The target was a cytotoxin of the colicin E3/pyocin S6 family from Actinomycetes, possibly a single domain of the full protein. Its site consisted mostly of loops beside a short helical stretch, and the binder was a helical miniprotein of 94 residues.

Target sequence: MSPAHPARTPRPSPSYLDECQKLPWNGESRWVDPTGKFVLTYDARHGGEIEAFHRKTGRHHAVLDILTGEPTKPAVKGRSINV

Starting binder sequence: MSAEDAAILAHAIRLAARVELALASQGRGGIPIDNLDELRSIRRGVASTRDLAVEAGDRDTRRVPSARGRYRDAIRRLDRLIAILDRLIRERSQ

This is the structural model for those sequences.
């Protein structure tokens, strides 16, 4: 029996993030999607969500399914991150 | 093989493996897949990826006929997963 995962919050596994490149970042963890166009964040608090932001602008693009990477919610106007 | 088509194939293979593992482990890695909304979301993503792989395979096989088997195998794998997901969705919808 495998031990409990000590950091269940930072990264679900298996998940779409397994296809993504983790960025060297001092704050909350960030990834780049396989196309290089989006920066992704993971928020475990609301049942687990991946948020995708345009890499060039930081504007919110979509919420993605944790397992598949498929968009599940559209862009939220005004939501952004520093890129 | 173009880089874009190869990336689609690689994603299809990885997605299939990831969904297979998640179903076998019942979300042991922290992602529950036992509720209806999540099953439908996964099914949509698998189907979308399957369609992309068909399109990529059509383009890539014209240029590199030896690639046909890899696309066919990935697509069959995704089709089997869709059938499983459809069964699970049906079971939870009753």
């Amino acid at each position: 029996m495998s031990p409990a995962h000590p950091a269940r919050t930072p990264r679900p596994s298996p998940s779409y993030l397994d296809e993504c490149q983790k960025l060297p970042w001092n704050g909350e963890s960030r990834w780049v999607d396989p196309t290089g166009k989006f920066v992704l964040t993971y928020d475990a608090r609301h049942g687990g969500e991946i948020e995708a932001f345009h890499r060039k602008t930081g504007r919110h693009h979509a919420v993605l399914d944790i397992l598949t990477g498929e968009p599940t919610k559209p862009a939220v106007k005004g939501r952004s991150i520093n890129v | 093989m173009s880089a874009e088509d190869a990336a689609i194939l690689a994603h299809a293979i990885r997605l299939a493996a990831r969904v297979e593992l998640a179903l076998a482990s019942q979300g042991r890695g922290g992602i529950p897949i036992d509720n209806l909304d999540e099953l439908r979301s996964i099914r949509r993503g698998v189907a979308s990826t399957r369609d992309l792989a068909v399109e990529a395979g059509d383009r890539d096989t014209r240029r590199v006929p030896s690639a046909r088997g890899r696309y066919r195998d990935a697509i069959r794998r995704l089709d089997r997963l869709i059938a499983i997901l459809d069964r699970l969705i049906r079971e939870r919808s009753q």

At the start, the binder's first helix lay against target P14, S15, E19, L67 and T68. Binder I31, in a loop, met target P12, I66 and L67, while the second helix ran past target D65 to P71. All structures were predicted, and every outcome was computed from their interfaces, not measured. Each step mutated the working design, meaning the best one so far.

The first step changed R to Q at position 18 and G to R at position 29, and predicted affinity decreased sharply. Binder R18, in the first helix, had formed a salt bridge with target E19, hydrogen-bonded to the L67 backbone and lain against P14, S15 and L67. Glutamine is shorter and uncharged, a likely handicap here. Loop position 29 had no steady contact to lose, but the variant could not be placed reliably, so neither mutation could be judged alone.

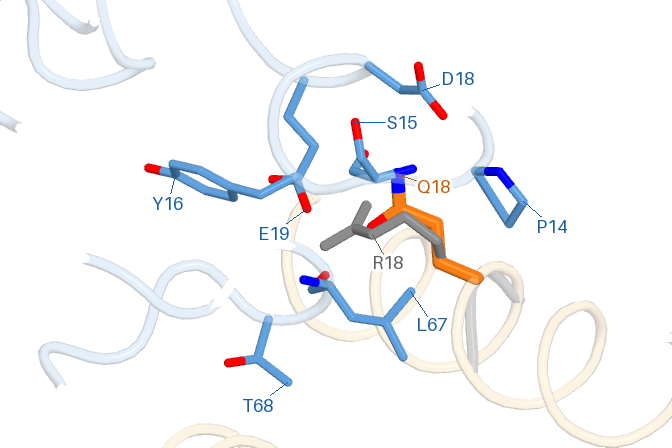
R to Q at position 18, overlaid on the earlier pose near target E19 and L67, with the old side chain gray, the new one orange and target residues blue. Only one of the repeated predictions is pictured each time, with dashes for its possible hydrogen bonds; only those that persist from model to model count as bonds in the text.

Step two, G to N at position 29 with E to Y at position 38, came out behind in the prediction. Binder E38, in the second helix, had sat close to the like charge of target D65. Tyrosine removed that charge but added a bulky ring and no positive partner. With no dependable model of the complex, the cause stayed open.

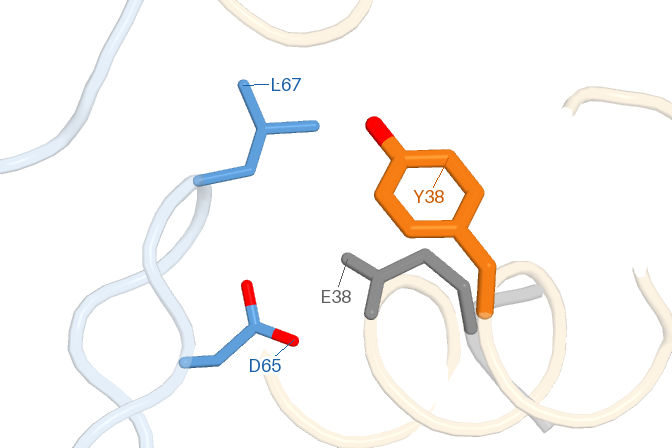
E to Y at position 38, overlaid on the earlier pose near target D65 and L67.

Changing H to R at position 11 and S to E at position 41 brought a large decrease in predicted affinity. Binder H11 had hydrogen-bonded to target E19, and binder S41 to target D65. The new placement was uncertain, but a second glutamate near D65 plausibly added repulsion, and arginine may not have matched the histidine's geometry.

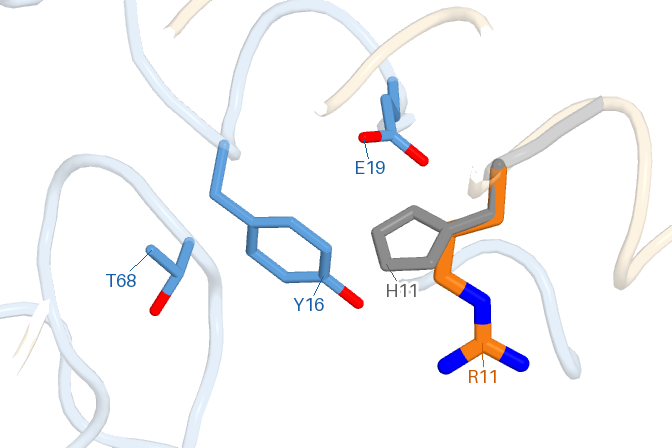
H to R at position 11, overlaid on the earlier pose near target Y16 and E19.

With R to S at position 18 and G to I at position 45, predicted affinity decreased and the binding arrangement was again unresolved. Serine lacks the length and charge that had let arginine link target E19 and L67. Binder G45 had only grazed target T68 and E70, and a branched side chain there may have been crowded.

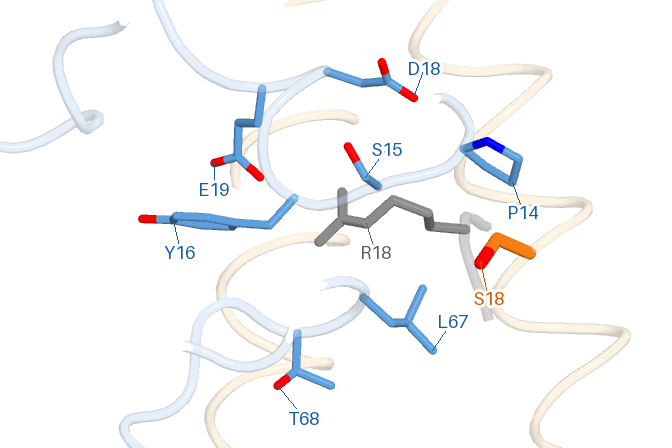
R to S at position 18, with target P14, E19 and L67.

Step five paired E to I at position 38 with R to P at position 44 and came out far behind in the prediction. Binder R44 had hydrogen-bonded to the backbone of target P71. Proline cannot donate that bond and tends to disrupt helices, which could have outweighed any relief from removing the acid beside target D65. No trustworthy pose was available to check this.

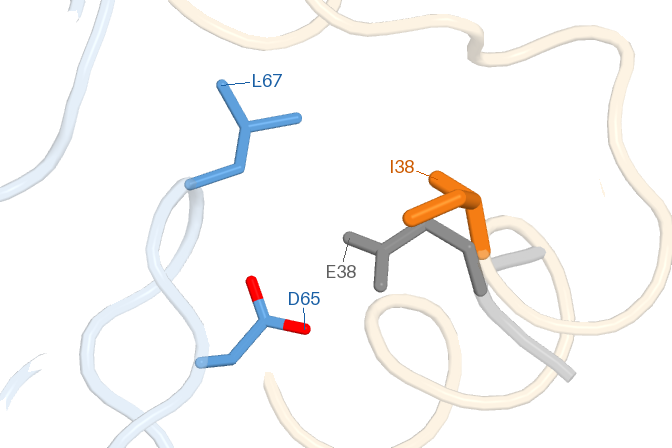
E to I at position 38, overlaid on the earlier pose near target D65 and L67.

Next came E to R at position 38 and S to T at position 41, and predicted affinity increased. Binder R38 formed a salt bridge with target D65, where two negative charges had faced each other. Binder T41 gave up the serine's hydrogen bond and rested against target D65 and E70. Turning repulsion into attraction was the likeliest explanation, though the mutations were not separated. Both entered the working design.

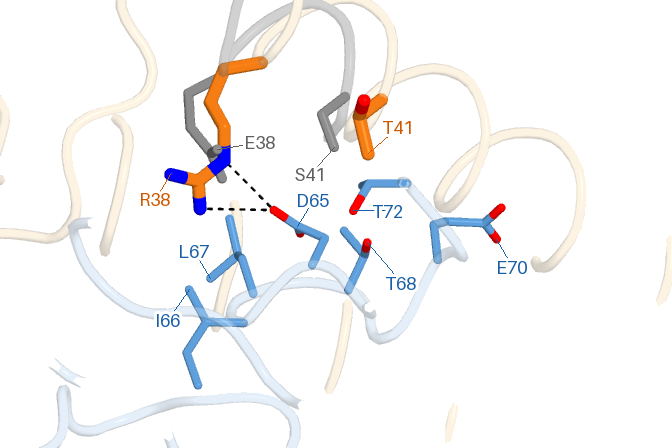
E to R at position 38 and S to T at position 41, with target D65, L67 and E70.

Predicted affinity fell steeply with H to I at position 11 and R to Q at position 18. Isoleucine cannot make the histidine's hydrogen bond to target E19, and glutamine cannot make the arginine's salt bridge. The variant had no convincing placement, as might be expected when both polar links to that glutamate are changed together.

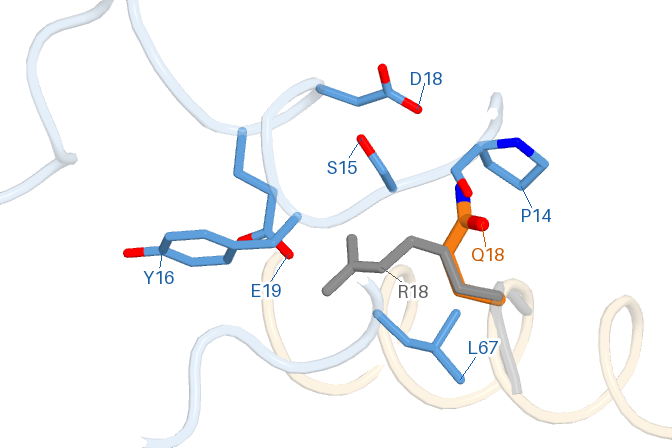
R to Q at position 18, overlaid on the earlier pose near target E19 and L67.

Step eight, A to I at position 7 with G to N at position 29, came out ahead in the prediction. Alanine had made no lasting contact, whereas the larger isoleucine reached target P34 and T35, extending the first helix's footprint. Binder N29 stayed off the interface. Elsewhere, binder H11 gained contact with target Y16 and I31 with target L67, while binder A22 loosened from L67 and R44 lost a salt bridge to target E70. The new nonpolar contact seemed the likelier contributor, and both mutations were kept.

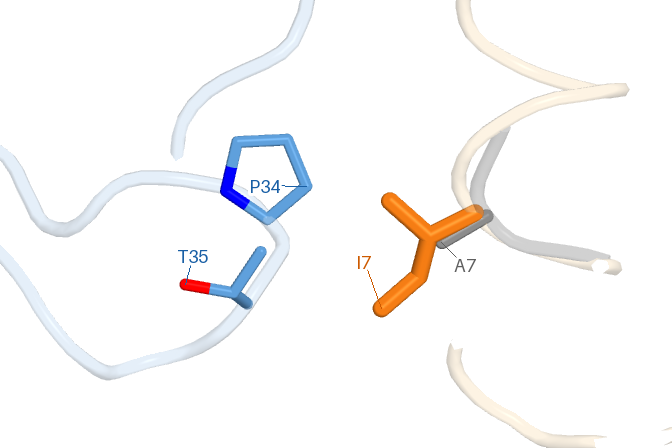
A to I at position 7 beside target P34 and T35, with the old binder overlaid on the new pose.

Replacing R with H at position 18 and R with K at position 38 lowered predicted affinity greatly. Binder K38 preserved the salt bridge to target D65. Binder H18 still met target P14 and S15 and now touched target D18, but the E19 salt bridge and the L67 backbone hydrogen bond were gone. This pointed to position 18, where histidine is shorter than arginine and usually neutral.

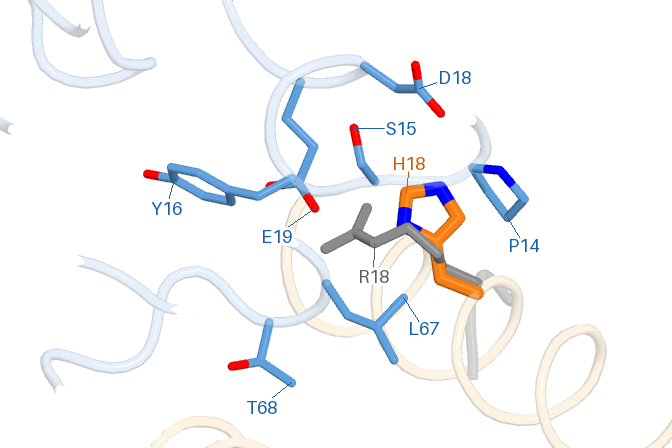
R to H at position 18, with target P14, S15, D18, E19 and L67.

T to I at position 49, together with I to S at position 84, put the variant far behind in the prediction. Binder I49 only brushed target E70, and position 84, in the third helix, had no steady target contact either way. The contacts did not explain the drop, although a small polar serine may have weakened the binder's own core.

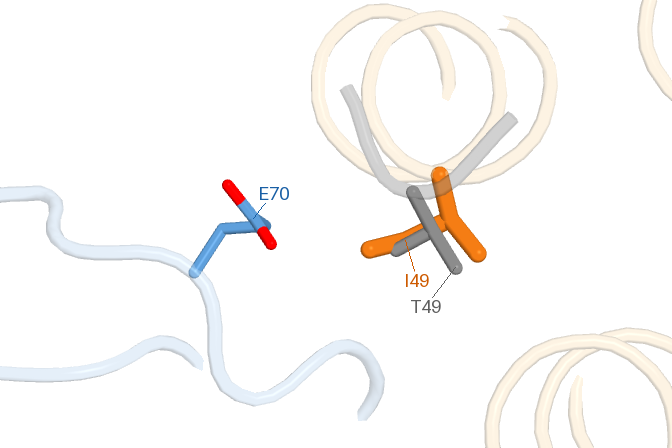
T to I at position 49, with target E70.

In step eleven, L to I at position 23 and N to D at position 35 increased predicted affinity. Neither the first-helix position nor the loop position engaged the target before or after, but binder R18 gained contact with target Y16. Any benefit was presumably indirect, perhaps through a small adjustment of the binder's shape. Both mutations joined the working design.

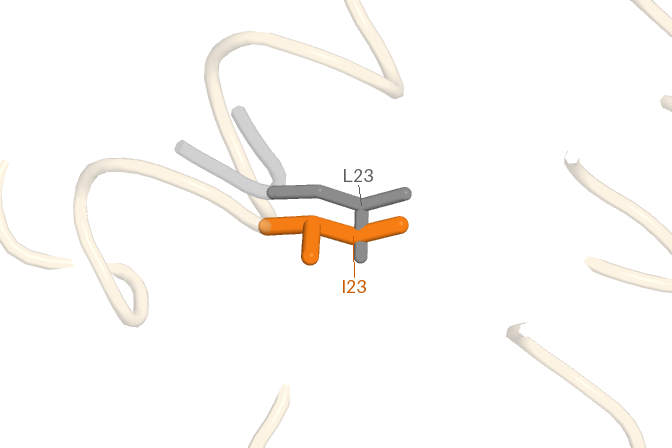
L to I at position 23, with no target residue close enough to be drawn.

R to E at position 70 and R to E at position 72 left predicted affinity essentially unchanged. Both binder positions lay in the third helix, clear of the target, which probably explained why reversing their charges mattered so little. Binder R44 picked up contact with target E70, but the working design stayed as it was.

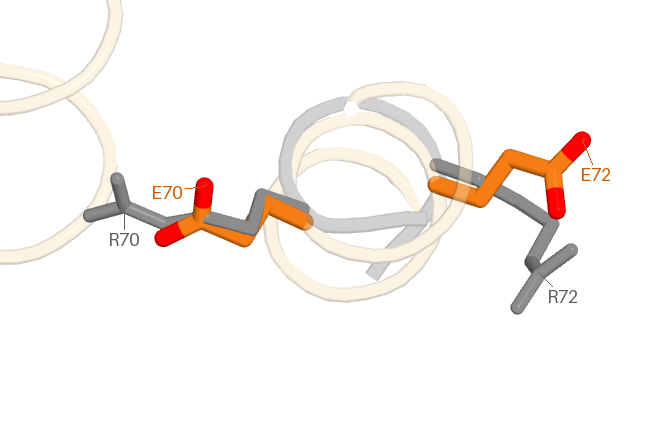
R to E at positions 70 and 72, with no target residue close enough to be drawn.

A large decrease in predicted affinity followed I to A at position 7 and A to S at position 22. Alanine gave up the contacts with target P34 and T35, and binder R18 lost target Y16, although R44 gained target E70. Binder S22 skimmed target L67 just as alanine had. The result fitted a useful role for I7, though a polar group beside L67 could also have contributed.

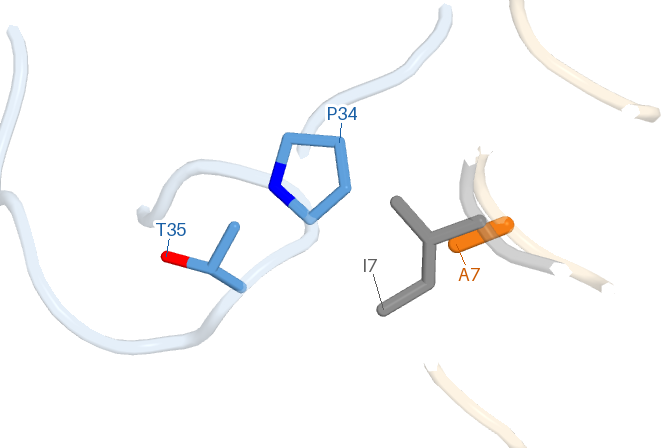
I to A at position 7, with target P34 and T35.

Step fourteen changed E to Q at position 4 and R to W at position 14, and came out behind in the prediction. Binder position 4 remained out of contact. Tryptophan lay against target E19 as arginine had, but offered no positive charge to this acidic patch. That, or the accompanying loss of contact between binder R18 and target Y16, may have accounted for the decline.

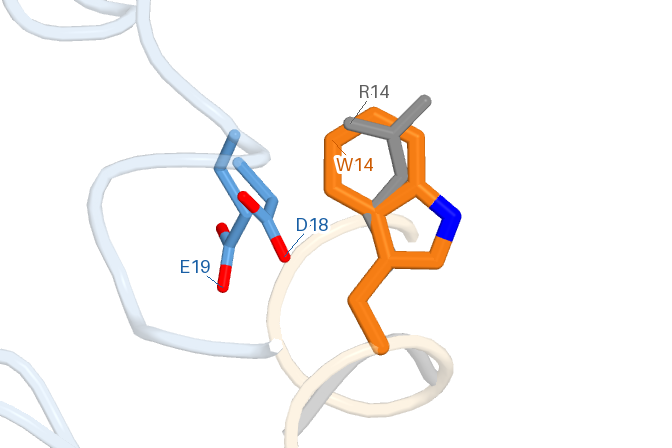
R to W at position 14, with target D18 and E19.

With H to W at position 11 and G to V at position 30, predicted affinity dropped heavily. Binder W11 still touched target Y16 and E19 but lost the hydrogen bond to E19, while V30, in the loop, pressed closer to target P12. The added bulk seemed to shift the interface. Binder R14 gained a salt bridge to target E19, A22 met L67 and I31 met I66, yet binder I7 lost target P34, and both R18 and I31 lost packing against L67. The new contacts apparently did not make up for the old.

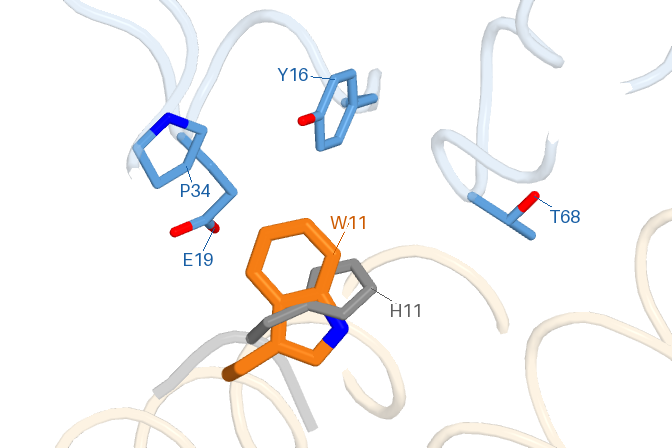
H to W at position 11, with target Y16, E19 and P34.

L to E at position 15 and L to F at position 21 came out far behind in the prediction, without a reliable pose. Binder L15 had rested on target T68, and L21 on target P14. Glutamate put a negative charge at a nonpolar contact near target E19, and phenylalanine may have been too large for its place.

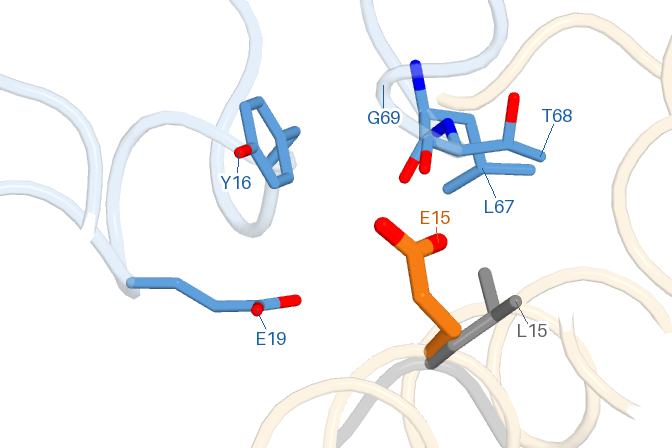
L to E at position 15, overlaid on the earlier pose near target E19, L67 and T68.

Predicted affinity also decreased sharply for L to F at position 15 with R to E at position 44, and the placement was doubtful. Phenylalanine kept position 15 nonpolar but changed the shape presented to target T68. Binder R44 had only lightly touched target E70, P71 and T72, yet a glutamate there could have been repelled by E70. Either mutation might have been responsible.

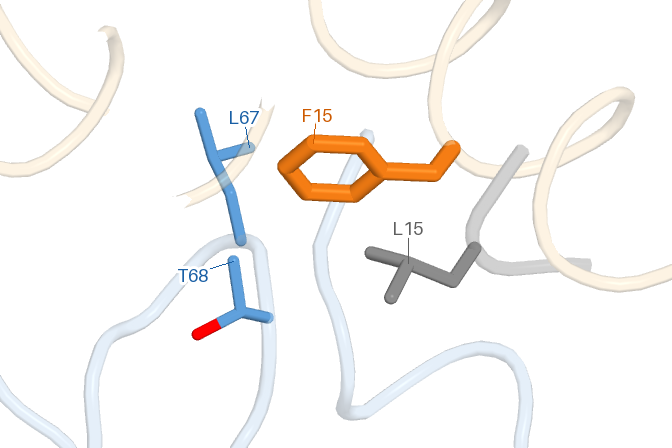
L to F at position 15, with target L67 and T68.

Changing I to K at position 7 and I to L at position 31 left the variant far behind in the prediction. Binder K7 made only glancing contact with target P34, where isoleucine had covered P34 and T35. Binder L31 retained target P12 and L67 and added I66. Binder I42 gained target T68 and R44 gained E70, while R18 lost Y16. The lost nonpolar contact at position 7 was the more evident suspect.

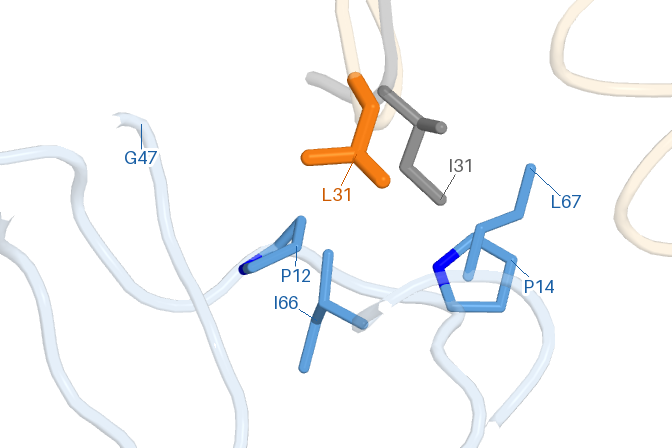
I to L at position 31, with target P12, I66 and L67.

The best design was therefore the one from step eleven, which came out far ahead of the start in the prediction and had a confidently modelled interface. It carried I7, I23, N29, D35, R38 and T41 as its mutations.

Final binder sequence: MSAEDAIILAHAIRLAARVELAIASQGRNGIPIDDLDRLRTIRRGVASTRDLAVEAGDRDTRRVPSARGRYRDAIRRLDRLIAILDRLIRERSQ

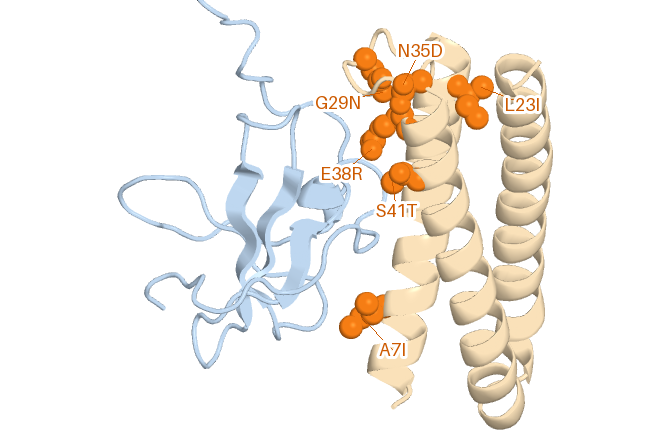
The final complex, with the target pale blue, the binder pale orange and side chains that differ from the start as orange spheres.

Since mutations always came in pairs, the lessons for single positions remained inferences. The predictions favored arginine at binder position 18, linking target E19 to the L67 backbone, supported by a hydrogen-bonding histidine at 11 and an arginine at 14. They also favored a positive side chain at binder position 38 opposite target D65, with a small, neutral threonine at 41.

Around these polar contacts, the favored design placed aliphatic side chains: binder I7 against target P34 and T35, L15 against T68, L21 against P14, I31 against P12 and L67, and I42 against L67. The predictions argued against shortening or neutralizing binder R18, shrinking or charging I7, adding acids near target E19, D65 or E70, putting proline in the second helix, and introducing large aromatic rings along the first helix's contact face.